# Side-chain substitutions in an antibody against dihydrofolate reductase

A lone tryptophan, set in a loop between two prolines, is the landmark of this site on dihydrofolate reductase. Elsewhere the site offers further prolines, short strands and several acidic side chains.

Target sequence: MAHVIGDRVRTLVDAPAGWPGAASFPAGTEGTVSGLPVKPSTDYGVVLDGDPDQLPASYEPDEITAAD

Starting antibody Fv: VH: QVQLVQSGAEVKKPGASVKVSCKASGYFFIAYTLNWMRQAPGQGLEWMGWIIPHKPITKYADKFQGRVTFTLDTSISTAYMELSRLRSDDTAVYYCARFKWTHLAADYWGQGTLVTVSS VL: DVVMTQSPLSLPVTLGQPASISCRSSQSLLDSDGYTFLHWYLQKPGQSPQLLIYKVSNRFSGVPDRFSGSGSGTDFTLKISRVEAEDVGVYYCMQYSDGTYTFGQGTKLEIK

Modelled complex:
């Protein structure tokens, strides 16, 4: 269940657009781990493929899985 | 714990500026948005705007456009809100709050900073 | 601008009895992707607001199951099945649409 920086993951939940004109990303989108949890948070930072802004978005461990 | 710790209370005269800090700990700072809200004494909550730490990207509520600026220092996980040309009706408790992308909702709030504007 | 209207504004309740708070929006909160960003917060006396319910009906971590949210479109409800003393405070709904947030005016819950 542990991921490291640079790991490829796939999302299990949708990422809605955070502001008008931002991209949204359906569940199943692949991305790269860019940030590790800082206790007591368990969330990872993930940059999703196709995000023109390359924003790290937060995901709980059960919201992502290893990509093939 | 996830914590947002804000700077202390301020007393200002009309026409001055105030800068409130919000130091985050216990989570990956740049993976969440930060929002600023305020609450005048005895009144409800009012949204002021948000900042996305990574780039950064900002949005200000129309009411505050031109008077408010959000900034960051990511090296110390700290956000700042500066409000200029203060008026007596800017007297309020100012809050920062963390928003998770998948919810677009504040899940953790700072303790608040009272700013009093009086002549 | 989306206006959020809460009722009642003052809600005295007997301990152990149910409570219900309404929140109505000036326009539908159902977006084109099928999301509804309508949230409920509690501000206990002397404290910062805390998240109770997000996206209409999802309880935030650590929130007791006596709290539930429901609704769609323009009409939303927060219910407390059995009010406890620790539930005293001001309840706010909040919405997100088109890059901006708005709050309802608040409902003050008190034990009578």
């Amino acid at each position: 269940m542990a991921h490291v920086i640079g790991d490829r993951v796939r999302t299990l939940v949708d990422a809605p657009a955070g502001w008008p004109g931002a991209a949204s990303f359906p569940a199943g989108t692949e991305g790269t781990v860019s940030g590790l949890p800082v206790k007591p948070s368990t969330d990872y930072g993930v940059v999703l493929d196709g995000d023109p802004d390359q924003l790290p978005a937060s995901y709980e461990p059960d919201e992502i899985t290893a990509a093939d | 714990q996830v914590q947002l710790v804000q700077s202390g209370a301020e007393v200002k005269k009309p026409g001055a500026s105030v800068k409130v800090s919000c130091k985050a700990s216990g989570y990956f700072f740049i993976a969440y948005t930060l929002n600023w809200m305020r609450q005048a004494p005895g009144q409800g909550l009012e949204w002021m705007g948000w900042i996305i730490p990574h780039k950064p990207i900002t949005k200000y509520a129309d009411k505050f456009q031109g008077r408010v600026t959000f900034t960051l220092d990511t090296s110390i996980s700290t956000a700042y809100m500066e409000l200029s040309r203060l008026r007596s009706d800017d007297t309020a408790v100012y809050y920062c709050a963390r928003f998770k992308w998948t919810h677009l909702a504040a899940d953790y709030w700072g303790q608040g900073t009272l700013v009093t504007v009086s002549s | 601008d989306v206006v959020m209207t809460q009722s009642p504004l003052s809600l005295p309740v007997t301990l152990g009895q149910p409570a219900s708070i309404s929140c109505r929006s000036s326009q539908s909160l159902l977006d084109s992707d099928g999301y509804t960003f309508l949230h409920w917060y509690l501000q206990k006396p002397g404290q910062s607001p805390q998240l109770l319910i997000y996206k209409v009906s999802n309880r935030f971590s650590g929130v007791p199951d006596r709290f539930s949210g429901s609704g769609s479109g323009t009409d939303f409800t927060l219910k407390i099945s059995r009010v406890e003393a620790e539930d005293v405070g001001v309840y706010y709904c909040m919405q997100y649409s088109d890059g901006t947030y708005t709050f309802g005016q608040g409902t003050k819950l008190e034990i009578k």

Nothing here has been assayed: all structures and effects on binding are computed. Numbering is sequential along each chain, with no antibody scheme applied.

At the start, heavy-chain Trp50, Ile52, Ile57 and Trp101 gather around target Trp19, while heavy-chain CDR-H1 reaches target Ser41, Pro56 and Ser58. Each mutant is made from, and compared with, the template, meaning the best design so far.

## Heavy-chain I30A

The predicted binding verdict for I30A is steady. Heavy-chain Ile30, in CDR-H1, rests against target Pro56, which the shorter alanine only grazes. Heavy-chain Trp101 also loses its contact with target Gly18. Neither loss seems costly, and the template keeps isoleucine.

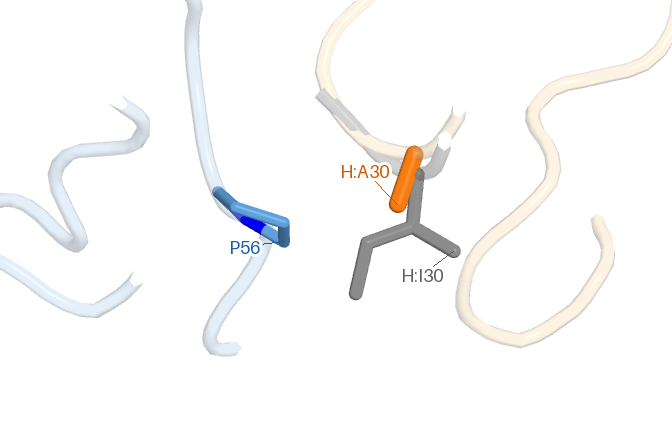
Heavy-chain I30A beside target Pro56, with the old side chain gray, the new one orange and the target blue. Dashes in these pictures mark polar contacts in a single prediction; only those that persist from model to model count as bonds in the text.

## Heavy-chain K100T

The K100T substitution reduces predicted affinity. Heavy-chain Lys100, in CDR-H3, forms salt bridges with target Asp43 and Glu63 and lies against Glu60. Threonine has neither the charge nor the reach for this acidic patch. That is a likely explanation, but the mutant cannot be placed reliably on the target.

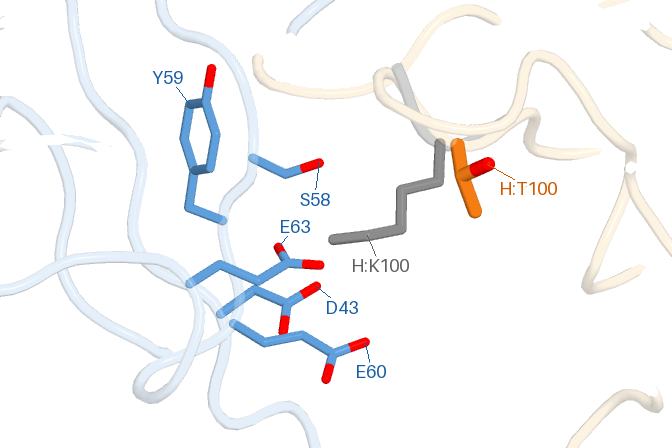
Heavy-chain K100T near target Asp43, Glu60 and Glu63.

## Heavy-chain K100V

With K100V in place, the antibody is expected to bind far worse. Valine resembles threonine in shape but lacks even a hydroxyl to offer the target's carboxylates. Its binding geometry is also uncertain.

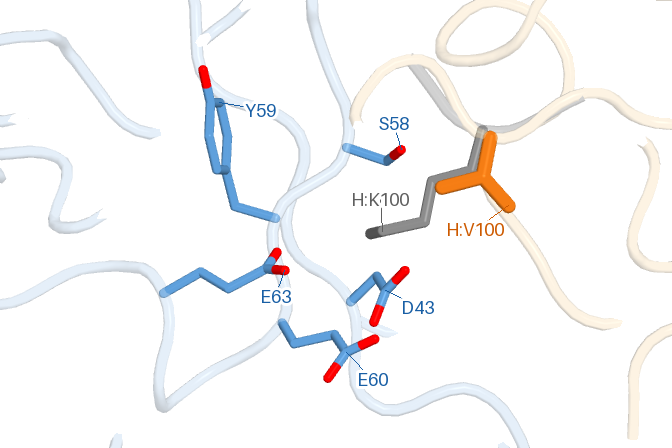
Heavy-chain K100V, overlaid on the template's pose, near target Asp43, Glu60 and Glu63.

## Heavy-chain K100S

Here is what K100S does: it lowers predicted affinity. No dependable arrangement emerges, but a small polar group appears unable to replace lysine's salt bridges.

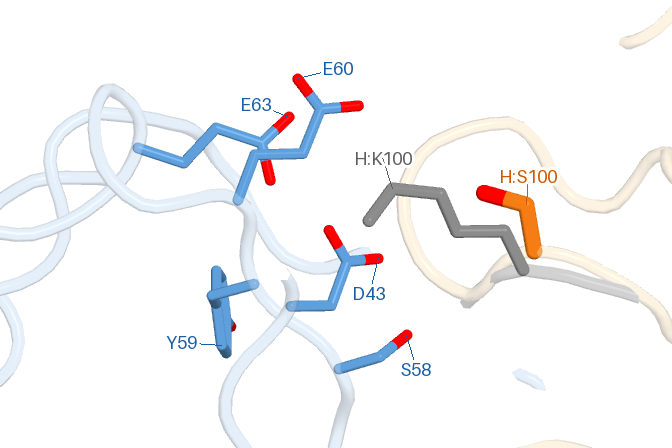
Heavy-chain K100S, overlaid on the template's pose, near target Asp43, Glu60 and Glu63.

## Heavy-chain K100W

The K100W mutant loses a great deal of predicted affinity, and its contacts cannot be assigned with confidence. Tryptophan supplies bulk without charge, which suggests that filling the space is not enough. Lysine stays in the template.

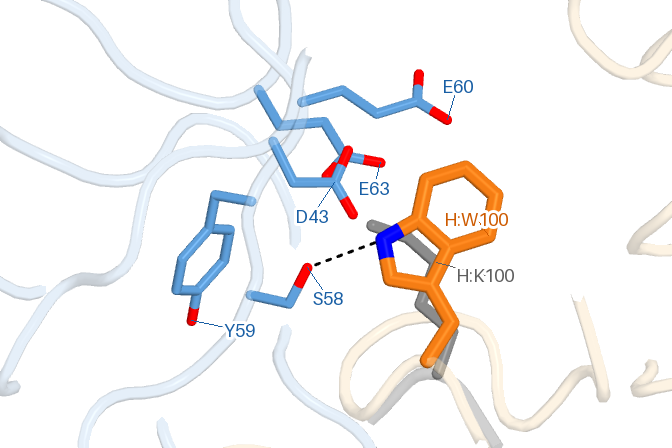
Heavy-chain K100W near target Asp43, Glu60 and Glu63.

## Heavy-chain G26W

For G26W, the verdict is improved binding in the model. Heavy-chain Gly26, in CDR-H1, offers only a backbone hydrogen bond to target Ser41. Tryptophan still bonds to that serine through its backbone and adds contact with target Pro40. Aromatic rings pair well with proline, which may explain the gain.

Other contacts shift too. Heavy-chain Ala31 settles against target Pro56 and Ala57 but gives up one hydrogen bond to Ser58. Heavy-chain Lys100 loses its salt bridge to target Asp43, and heavy-chain Trp101 its contact with target Gly18. This mutant becomes the template.

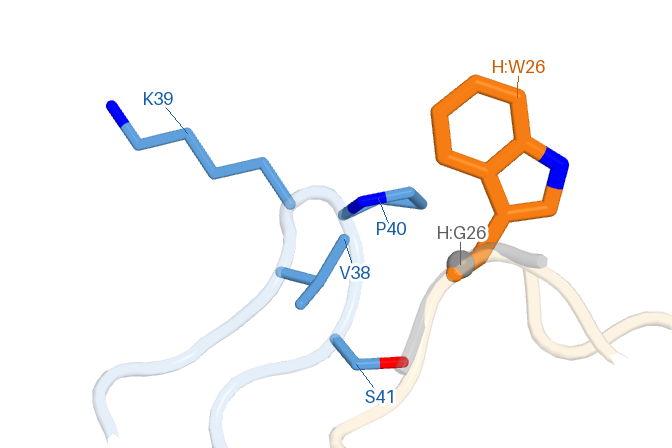
Heavy-chain G26W beside target Val38, Lys39, Pro40 and Ser41.

## Heavy-chain H54M

The H54M substitution is about neutral for predicted affinity. In this template, heavy-chain His54 of CDR-H2 touches target Leu55 and hydrogen-bonds to the Asp53 backbone. Methionine drops the bond but covers both target Leu55 and Pro56, while heavy-chain Trp101 regains target Gly18. The changes may offset each other, and histidine is retained.

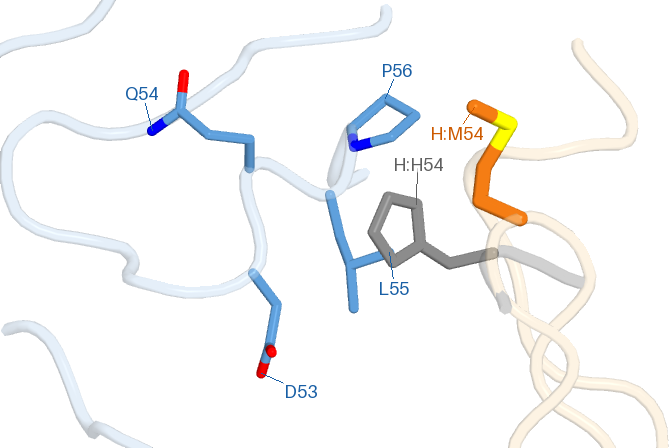
Heavy-chain H54M beside target Asp53, Gln54, Leu55 and Pro56.

## Heavy-chain F28Q

With F28Q in place, the antibody is predicted to bind better. Heavy-chain Phe28, in CDR-H1, lies across target Gly35, Gly45 and Pro56. Glutamine keeps only the first of these contacts but adds a hydrogen bond to the backbone of target Leu36. Glycines leave the main chain accessible, so an amide may suit this surface better than a nonpolar ring. F28Q joins the template.

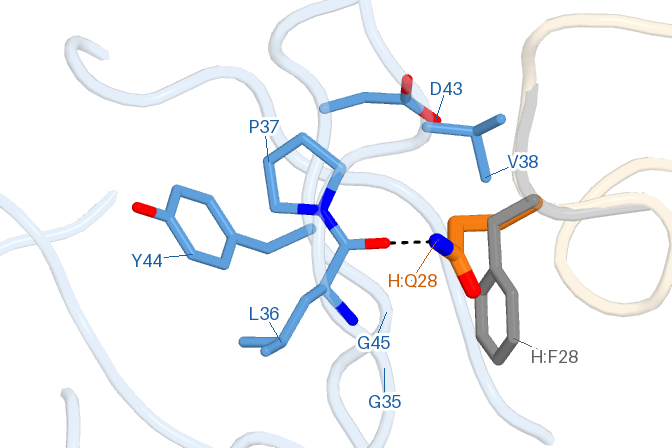
Heavy-chain F28Q near target Gly35, Leu36, Asp43 and Gly45.

## Heavy-chain Y27N

What Y27N does is lower computed affinity. Heavy-chain Tyr27 only skims target Val38, Ser41 and Asp43. Asparagine makes firmer contact with target Val38, heavy-chain Val2 meets target Pro40 and Ser41, and heavy-chain Ala31 recovers a bond to target Ser58.

However, heavy-chain Trp26 loses both its interactions, and heavy-chain Tyr32 no longer packs against target Asp43. The original tyrosine may therefore help position CDR-H1. The template is unchanged.

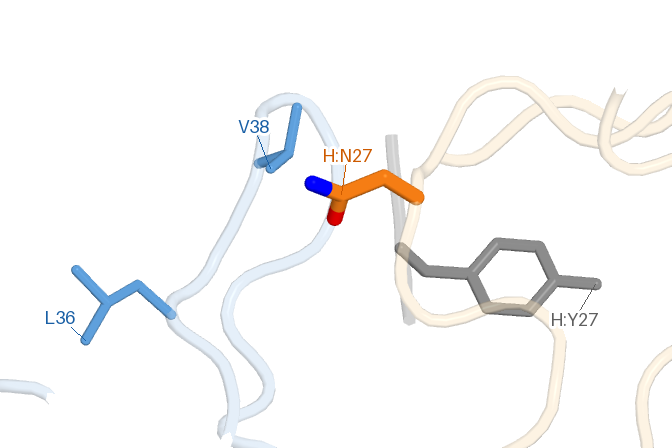
Heavy-chain Y27N near target Leu36 and Val38, with the template overlaid on the mutant's pose.

## Heavy-chain K100L

The K100L mutant suffers a large loss of predicted affinity. Heavy-chain Lys100 now bonds to the backbone of target Ser58 and pairs with Glu63. Leucine's side chain can do neither, and the mutant's placement is unreliable. Lysine stays. Every uncharged replacement tried fares worse, the hydrophobic ones most, as might be expected at a polar, acidic patch.

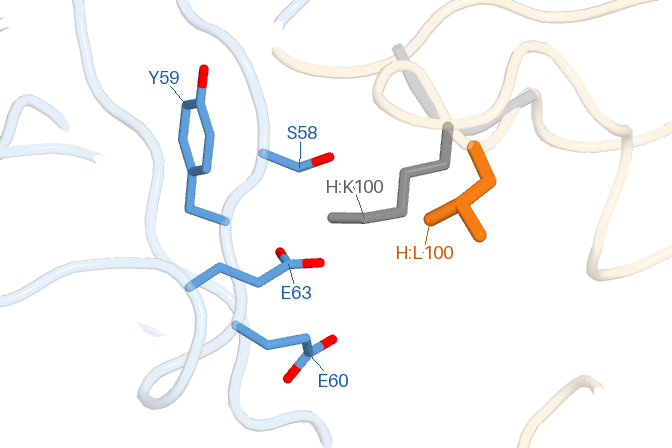
Heavy-chain K100L, overlaid on the template's pose, near target Ser58, Glu60 and Glu63.

## Heavy-chain A31T

The computed verdict on A31T is improved binding. Both residues at this CDR-H1 position touch target Pro56, Ala57 and Ser58 and make a main-chain hydrogen bond with that serine, so the local contacts do not explain the gain. The effect may be indirect: heavy-chain Gln28 adds a bond to the backbone of target Asp43, although heavy-chain Tyr32 loses its packing there. A31T is carried forward.

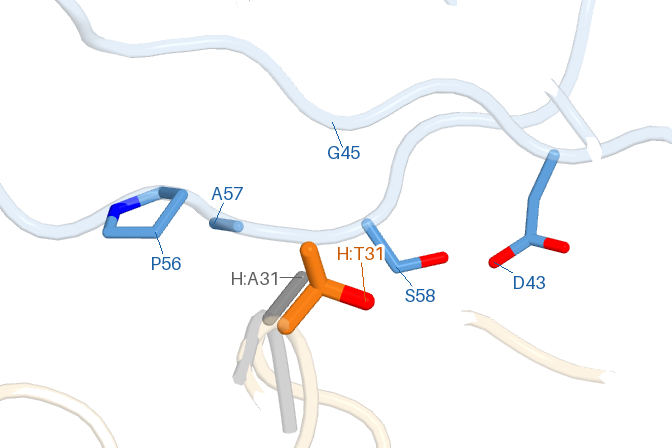
Heavy-chain A31T near target Asp43, Pro56, Ala57 and Ser58.

## Heavy-chain F99I

The F99I substitution is roughly neutral for modelled affinity. Neither side chain at this CDR-H3 position makes lasting contact with the target. Heavy-chain Trp101 loses its packing against target Trp19 and Leu55 at no evident cost. Phenylalanine remains.

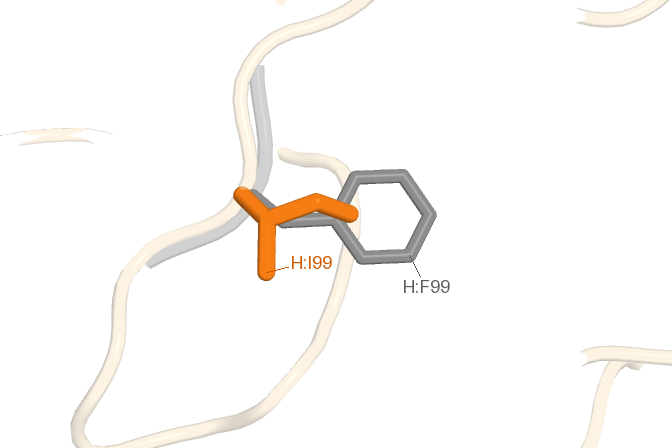
Heavy-chain F99I, with no target residue close enough to draw.

## Heavy-chain I52E

With I52E in place, the antibody is expected to bind worse. Heavy-chain Ile52, in CDR-H2, presses against target Trp19, whereas glutamate meets target Leu55 instead. Losing the indole contact and putting a charge beside a hydrophobic residue are both plausible penalties, even though heavy-chain Tyr32 regains its packing against target Asp43. Isoleucine is kept.

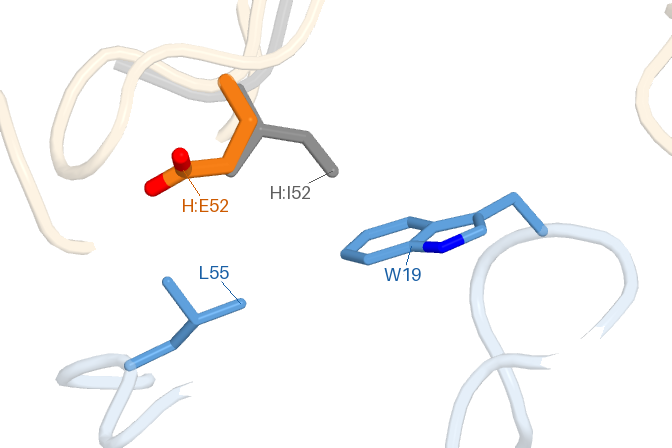
Heavy-chain I52E beside target Trp19 and Leu55.

## Heavy-chain Y27F

Here is what Y27F does: it leaves predicted affinity about unchanged. Both rings merely brush target Val38 and Ser41. Taken with Y27N, this suggests that the ring matters more than its hydroxyl. The template retains tyrosine.

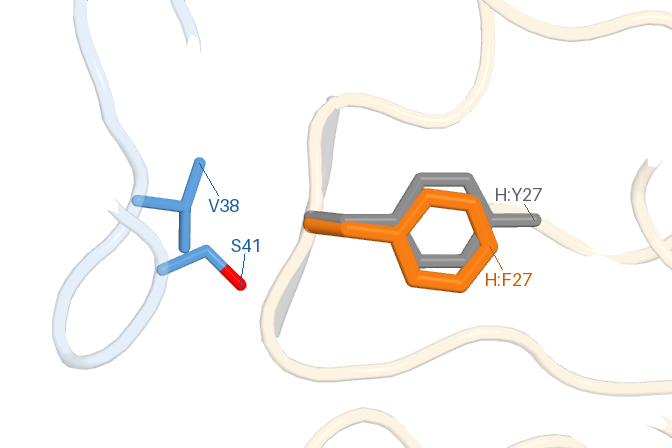
Heavy-chain Y27F near target Val38 and Ser41.

## Heavy-chain I30V

The I30V mutant roughly keeps its predicted affinity. Like alanine, valine scarcely reaches target Pro56, again implying that isoleucine's closer contact adds little. The template stands.

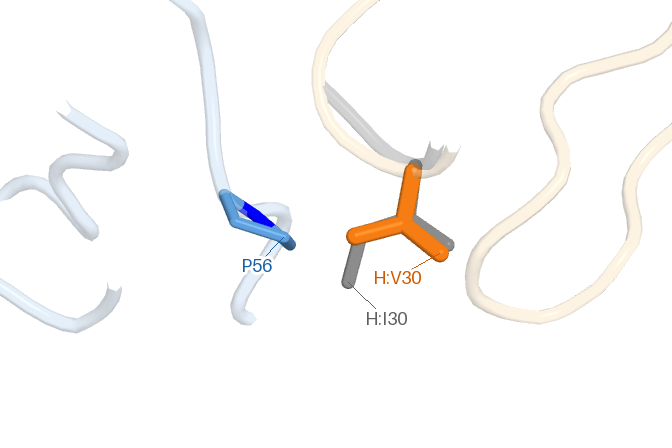
Heavy-chain I30V beside target Pro56.

## Heavy-chain L104V

For L104V, the predicted verdict is much worse binding. Heavy-chain Leu104, in CDR-H3, sits against target Pro16. Valine, one carbon shorter, hardly meets it, and heavy-chain Trp101 loses contact with target Trp19. F99I tolerates that second loss, so leucine's reach is the likelier issue. Leucine stays.

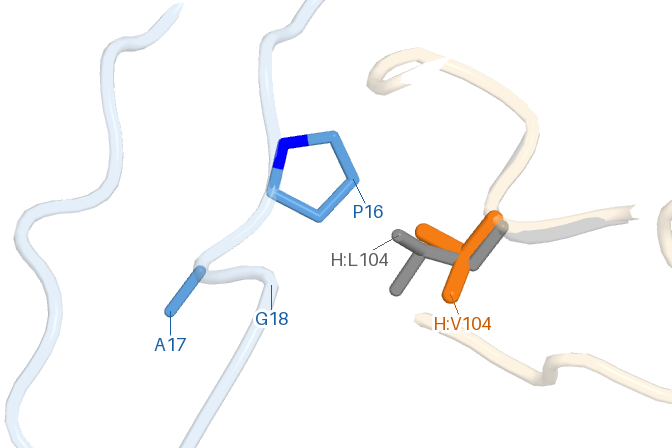
Heavy-chain L104V beside target Pro16, Ala17 and Gly18.

## Heavy-chain G26W+F28Q+A31T

The best design carries G26W+F28Q+A31T, all in heavy-chain CDR-H1. It is predicted to bind far better than the start, and its interface is modelled with confidence.

Final sequence: VH: QVQLVQSGAEVKKPGASVKVSCKASWYQFITYTLNWMRQAPGQGLEWMGWIIPHKPITKYADKFQGRVTFTLDTSISTAYMELSRLRSDDTAVYYCARFKWTHLAADYWGQGTLVTVSS VL: DVVMTQSPLSLPVTLGQPASISCRSSQSLLDSDGYTFLHWYLQKPGQSPQLLIYKVSNRFSGVPDRFSGSGSGTDFTLKISRVEAEDVGVYYCMQYSDGTYTFGQGTKLEIK

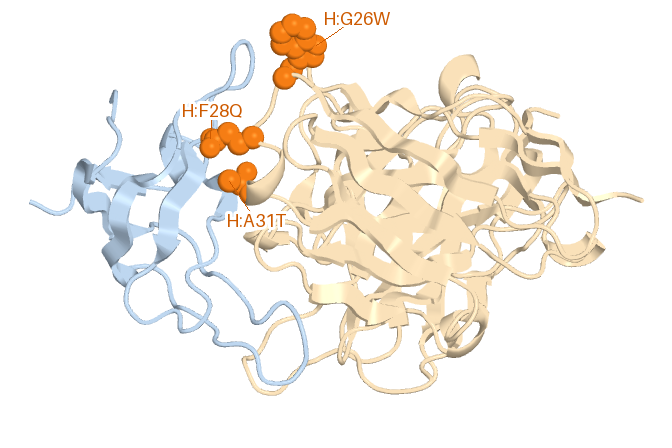
The final complex, with the target pale blue, the antibody pale orange and the side chains of G26W+F28Q+A31T as orange spheres.

## What this target wants

The predictions favor a long, positive side chain facing target Glu63, supplied by heavy-chain Lys100. They also favor hydrophobic cover for the tryptophan loop: heavy-chain Ile52 against target Trp19, and heavy-chain Leu104 against target Pro16. Heavy-chain Trp101 and light-chain Tyr35, Phe37 and Tyr96 engage this loop too, but are untested.

In heavy-chain CDR-H1, the favored pattern is tryptophan at 26 against target Pro40, an aromatic ring at 27, glutamine at 28 bonding to target backbone, and threonine at 31. Heavy-chain positions 30, 54 and 99 tolerate the replacements tried.

The heavy-chain changes to avoid, by these predictions, are removing the charge at 100, introducing an acid at 52, shortening the side chain at 104 and losing the ring at 27.